Biochemist: The target is a DUF6894 domain-containing protein from an Alphaproteobacteria bacterium: MARYFFNLRSPDKFIPDTEGQEFANLVAAKEDGLIAVREILSELVKSGGVIDTSALEITDASGTVRATIPLRQALRFSAE

The starting binder is a nanobody, numbered sequentially along its chain: QVQLQESGGGLVQPGGSLRLSCAASGDSSYFYPMGWYRQAPGHQRELVAVKRSGGKPRYTESVKGRFTISRDNARKMVYLQMNSLKPEDTAVYYCNAKALYTVRGRLDSADYWGQGTQVTVSS

The predicted pose of the binder on its target:
Amino acid sequence: MARYFFNLRSPDKFIPDTEGQEFANLVAAKEDGLIAVREILSELVKSGGVIDTSALEITDASGTVRATIPLRQALRFSAE
Amino acid sequence: QVQLQESGGGLVQPGGSLRLSCAASGDSSYFYPMGWYRQAPGHQRELVAVKRSGGKPRYTESVKGRFTISRDNARKMVYLQMNSLKPEDTAVYYCNAKALYTVRGRLDSADYWGQGTQVTVSS
């Protein structure tokens, strides 16, 4: 078990996760992080907001970034 | 603006159960995580349970197996089912939500807290 923090880094703003959550491992944290990114994208789409270069940064308790999930990377498009 | 309103607190004997409810109202269309915190006299406020609209719930260790958080995203509700209550669960329980919104097309956030509901577990 380890505590990870889901911070949102935007071009002009950093929104920290001050509480964090316990996960079995980084893989579990990344799986939950992708769900969180999809929820954020849903809100942006509903509000007509900009899908920019913002990313979810997953840090450990020391503040080290262990994974980064750009919002755009969670979108899927057909080849067409 | 978002308002959170808790209900369901009260006095209960050890081993009893309570169900807390929190209703969110206001202009925000998204609550990234919602959860329950508690604060006993002389202690810092601590996380009890948290759940995003998706994903698995998370609990503080002392309540695992006894408390269950659930959400009704369509109605903007979060619930805490508290079973096997112990005197050490006595506290004011607060609902918390992080609302996401856009300012000039960009994300921002704000934390919202309810006024709290007292849970007292005593003989």

What does the site look like?

Structural biologist: The target's helices offer acidic D32, E39 and E43 alongside hydrophobic I35, I40 and L44. Its strands contribute L8, K13, I15 and Q21, and its loops D17, E19 and V50. Every structure and outcome here is a computed prediction, not a laboratory measurement.

Biochemist: Binder Y32, in CDR1, rests against target A36 and I40. Is predicted binding up, down or flat after Y32L?

Structural biologist: Flat. The mutant has no reliable pose, but the aromatic ring seems dispensable. The starting design remains the incumbent, the best so far and the base for each mutant.

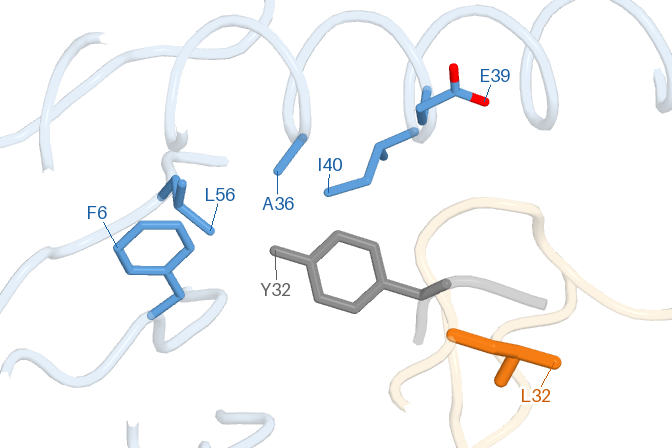
Y32L near target A36 and I40, with the old side chain gray, the new orange and target residues blue. These views use one predicted model apiece and draw its polar contacts as dashes; the text follows the consensus of the predictions, so the two can differ.

Biochemist: Binder S109, in CDR3, touches target I15. Pairing its mutation with that leucine, is gain, loss or no change expected from Y32L/S109V?

Structural biologist: Loss. Since Y32L alone is neutral, the branched valine is the likely cause, though the geometry is uncertain.

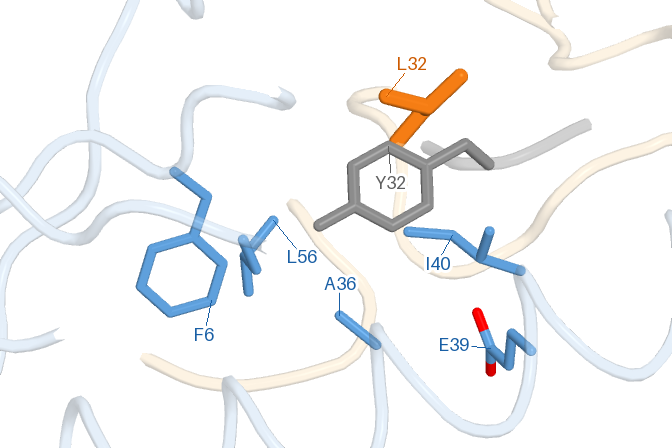
Y32L in the double mutant, near target A36 and I40.

Biochemist: Binder R52, in CDR2, contacts target F6 and forms a salt bridge with D32, while CDR3's T102 touches target S47. Would R52G/T102I help or hurt the modelled interaction?

Structural biologist: Hurt. Losing the charge pair could explain it, but there is no dependable pose and neither mutation is isolated.

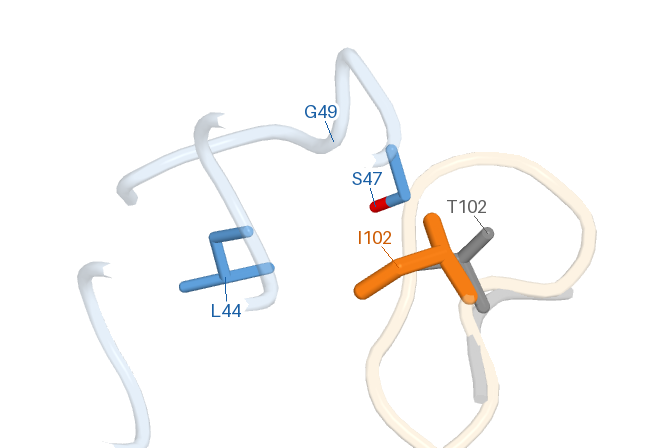
T102I laid onto the earlier pose, near target L44, S47 and G49.

Biochemist: Binder S29, in CDR1, hydrogen-bonds to target E43. Does S29F help or hurt predicted binding?

Structural biologist: Neither. Its placement is unclear, but phenylalanine lacks the hydroxyl, suggesting that bond matters little.

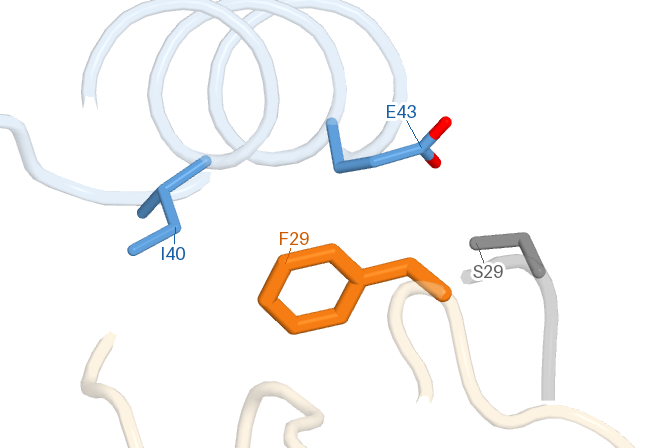
S29F near target I40 and E43.

Biochemist: In CDR3, R106 pairs with target D52, and S109 meets target I15. Does R106Y/S109G give stronger predicted binding than the incumbent's?

Structural biologist: Yes, and both mutations carry forward. Y106 lies against target V50, G109 only grazes target I15, and binder L100 reaches target L8. Nonpolar packing may outweigh the lost salt bridge, though the mutations share the credit.

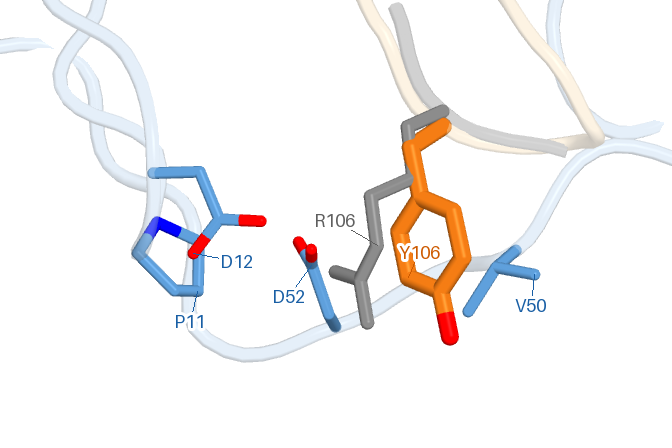
R106Y near target V50 and D52.

Biochemist: Binder R58, in CDR2, lies along target Q21 and F23. True or false: R58L changes predicted binding very little.

Structural biologist: False; it deteriorates. Leucine merely brushes target R3 and E22, and binder L100 loses target L8. Arginine's reach and charge probably suit this polar patch better.

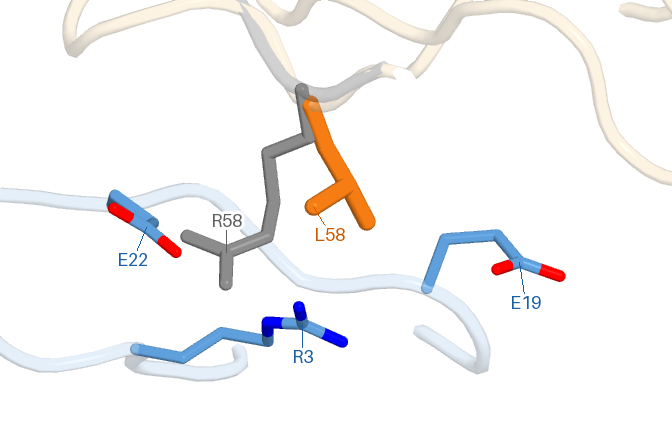
R58L near target R3, E19 and E22, with the old binder laid onto the new pose.

Biochemist: Binder R52 pairs with target D32. In CDR3, G105 bonds backbone to backbone with target V50, and D111 skims target T18. Is computed binding up, down or flat after R52P/G105D/D111N?

Structural biologist: Far down, with no trustworthy pose. Proline removes a charge, and both it and the loss of glycine restrict the backbone, so several causes are plausible.

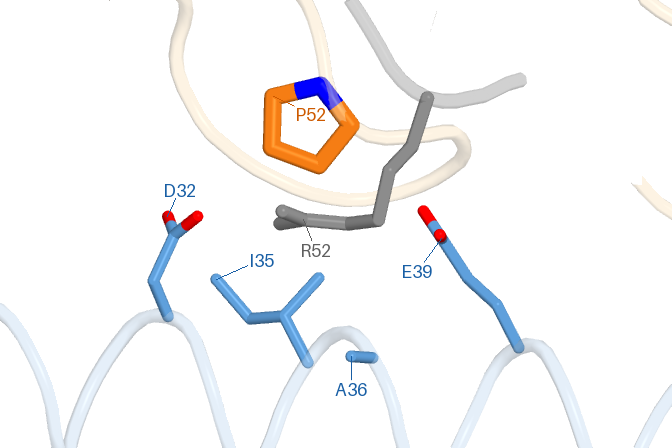
R52P near target D32, I35, A36 and E39.

Biochemist: Binder K98, in CDR3, hydrogen-bonds to the backbone of target P16. Is gain, loss or no change predicted from K98L?

Structural biologist: No change, so lysine stays. Leucine settles against target I15, perhaps repaying the lost bond with hydrophobic contact.

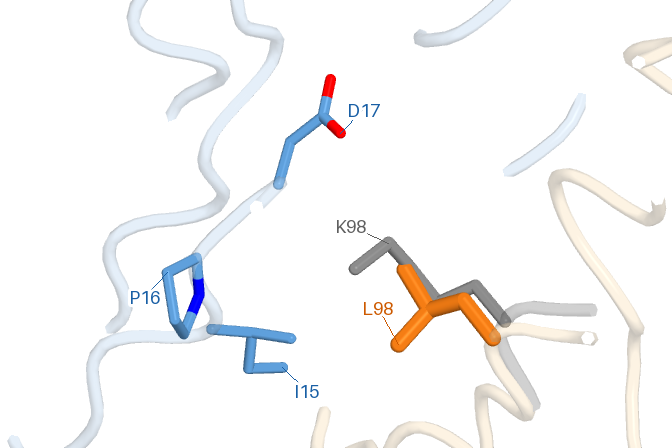
K98L near target I15, P16 and D17.

Biochemist: Binder R58 contacts target Q21 and F23, and CDR3's D108 forms a salt bridge with target K13. Would R58V/D108E help or hurt in the prediction?

Structural biologist: Hurt. V58 hardly reaches target E22, and E108 only grazes target K13 and I15. CDR1 contacts also change: F31 gains target E39 and I40, while Y30 loses target E39 and E43. Given R58L, removing arginine is a reasonable suspect.

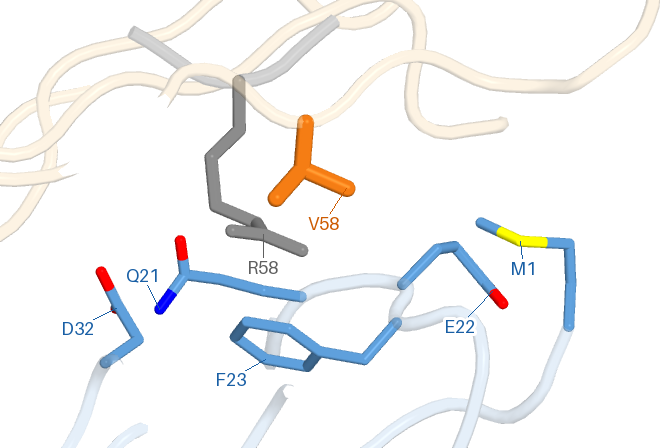
R58V near target Q21, E22 and F23.

Biochemist: With binder R58 still on target Q21 and F23, and binder K98 bonded to target P16, does R58F/K98Q help or hurt modelled binding?

Structural biologist: It hurts. Q98 keeps the backbone bond and F58 meets target E22, but binder Y30 and G54 lose their bonds to target E39. Suspicion again falls on replacing R58.

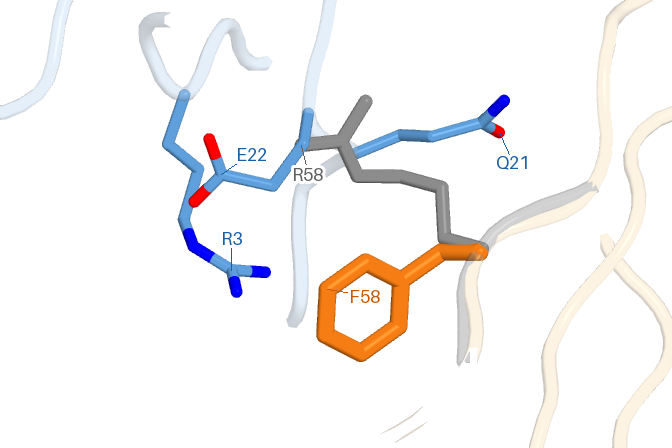
R58F near target R3, Q21 and E22, with the old binder laid onto the new pose.

Biochemist: Binder Y30, in CDR1, hydrogen-bonds to target E39 and leans on E43. Does Y30W strengthen predicted binding?

Structural biologist: No, it weakens. Tryptophan contacts target I40 and E43, but the pose shifts. Despite gains elsewhere, binder L107 loses target L44 and binder D108 loses packing against target K13. The larger ring may fit only by displacing the nanobody.

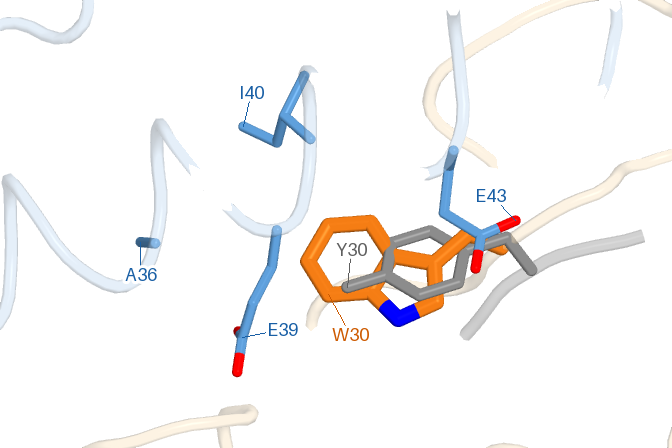
Y30W near target E39, I40 and E43.

Biochemist: Binder P33, in CDR1, makes no consistent target contact. True or false: P33Y leaves computed binding much the same.

Structural biologist: False; it improves, making this the incumbent. Tyrosine hydrogen-bonds to target D17 and lies against D17, E19 and Q21, while binder R58 gains a salt bridge to target E19. Engaging this loop apparently outweighs losses such as binder Y32's contact with target A36.

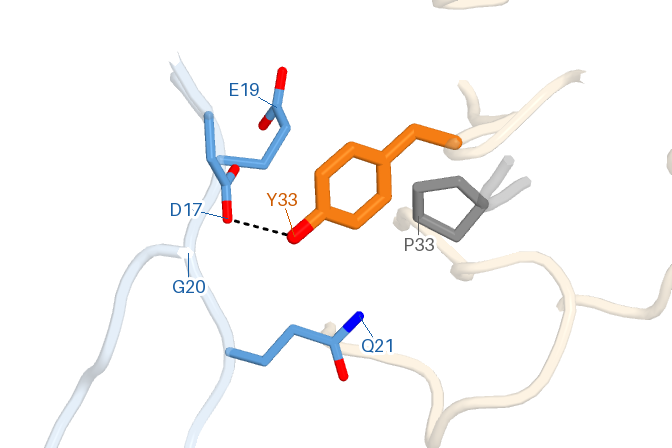
P33Y near target D17, E19, G20 and Q21.

Biochemist: Binder G54, in CDR2, grazes target E39, G105 bonds to target V50, and CDR3's L107 sits against target L8 and L44. Is predicted binding up, down or flat after G54N/G105R/L107V?

Structural biologist: Sharply down. The pose moves, and although N54 bonds to target D32 and touches I35, neither R105 nor V107 holds a contact. Disengaging this stretch of CDR3 probably does the damage.

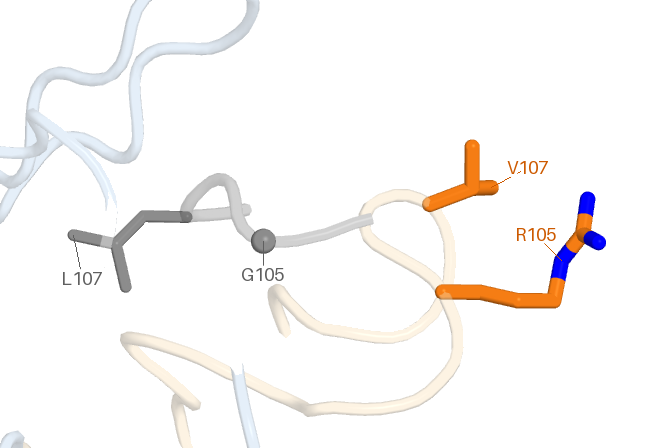
L107V and G105R, with the old binder laid onto the new pose and no target residue close enough to draw.

Biochemist: Binder Y33 engages target D17, E19 and Q21, and G105 holds target V50's backbone. Is gain, loss or no change expected from Y33D/G105F?

Structural biologist: A large loss, without a reliable pose. The acidic target loop may repel aspartate, and phenylalanine may disrupt the backbone pairing.

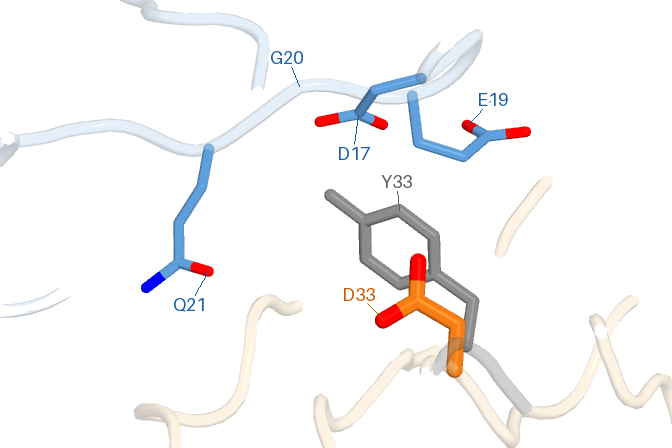
Y33D near target D17, E19 and Q21.

Biochemist: Binder Y32 now skims target I15 and P16, L107 contacts target L8 and L44, and G109 brushes target I15. Would Y32N/L107F/G109A help or hurt the modelled interaction?

Structural biologist: Hurt. N32 makes no lasting contact, yet F107 adds target I40 and a backbone bond to K13, and A109 meets target I15. Binder R58 loses a bond to target G20, and D108 its packing against target K13, but the contacts don't clearly explain the result.

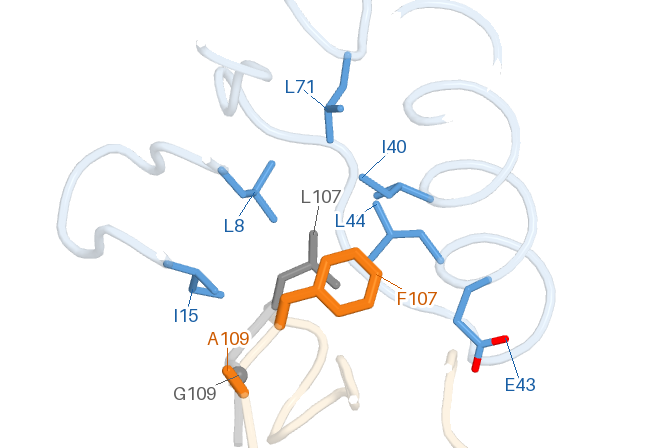
L107F and G109A near target L8, I15, I40 and L44.

Biochemist: In CDR3, K98 now pairs with target E19, and L100 nestles among target L8, I15 and I40. Does K98R/L100P help or hurt predicted binding?

Structural biologist: It hurts badly, leaving no credible pose. Arginine preserves the charge, so proline's disruption of a hydrophobic anchor is the likelier, though unproven, cause.

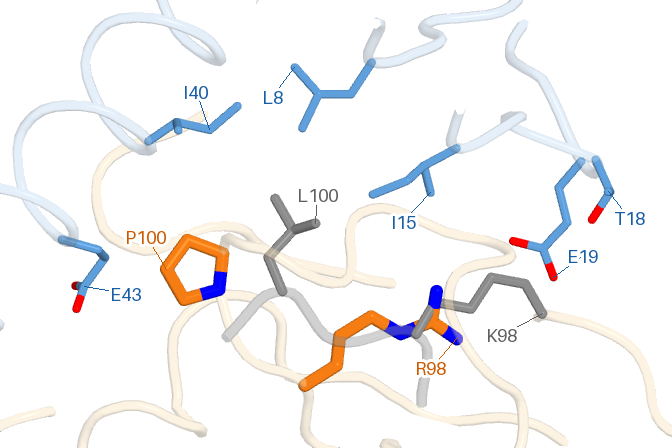
L100P and K98R near target L8, I15, E19 and I40.

Biochemist: Binder G54 scarcely reaches target E39, while D108 pairs with target K13. Does G54R/D108E give stronger computed binding?

Structural biologist: Yes, and it becomes the incumbent. R54 forms salt bridges with target D32 and E39 and lies against I35, while E108 keeps target K13. Arginine's match to the acidic helix plausibly drives the gain, though it isn't tested alone.

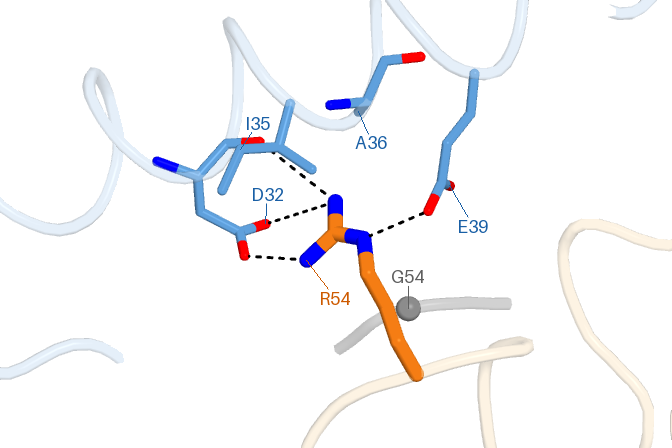
G54R near target D32, I35 and E39.

Biochemist: In CDR1, S28 has no stable contact and Y32 skims target I15 and P16; CDR2's S53 grazes target E39. True or false: S28G/Y32L/S53Q changes predicted binding very little.

Structural biologist: False; it improves, and all three are kept. L32 rests on target D17, while G28 only brushes target E43 and S47, and Q53 target E39. Binder Y33 switches its hydrogen bond from target D17 to T18, and binder R52 pairs with D17. That rearrangement may explain the gain, but no single mutation can claim it.

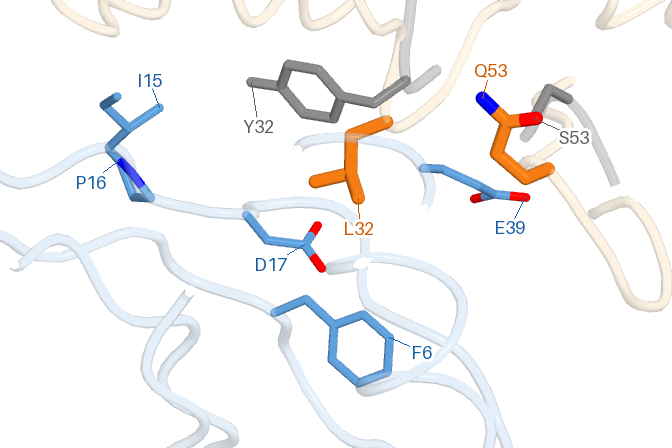
Y32L and S53Q near target I15, P16, D17 and E39.

Biochemist: Which design is best overall?

Structural biologist: The one carrying S28G/Y32L/P33Y/S53Q/G54R/R106Y/D108E/S109G. Its interface is confidently modelled, and it is predicted to bind far better than the start: QVQLQESGGGLVQPGGSLRLSCAASGDGSYFLYMGWYRQAPGHQRELVAVKRQRGKPRYTESVKGRFTISRDNARKMVYLQMNSLKPEDTAVYYCNAKALYTVRGYLEGADYWGQGTQVTVSS

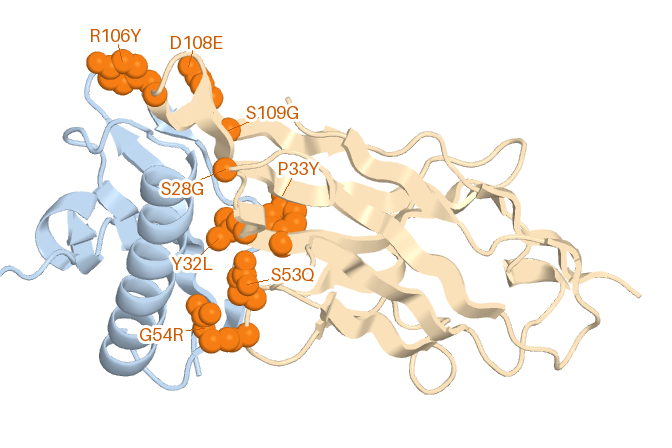
The final complex, with the target pale blue, the binder pale orange and changed side chains as orange spheres.

Biochemist: So what does this target want from a binder?

Structural biologist: The predictions favor long, positive CDR2 side chains facing its acids: R52 at target D17, R54 at target D32 and E39, and R58 at target E19. In CDR1, they favor tyrosines that both pack and hydrogen-bond, Y30 against the target helix and Y33 against the loop around target T18.

In CDR3, they favor leucine at 100 for target L8, I15 and I40, leucine at 107 for target L8, and an acid at 108 for target K13. Binder G105 and Y106 hold target V50, with glycine preferred at 109.

They disfavor hydrophobic replacements for binder R58 and tryptophan at 30. With less certainty, because these mutations come in combinations, they also warn against removing R52, replacing G105, or putting an acid at 33, proline at 100 or valine at 109.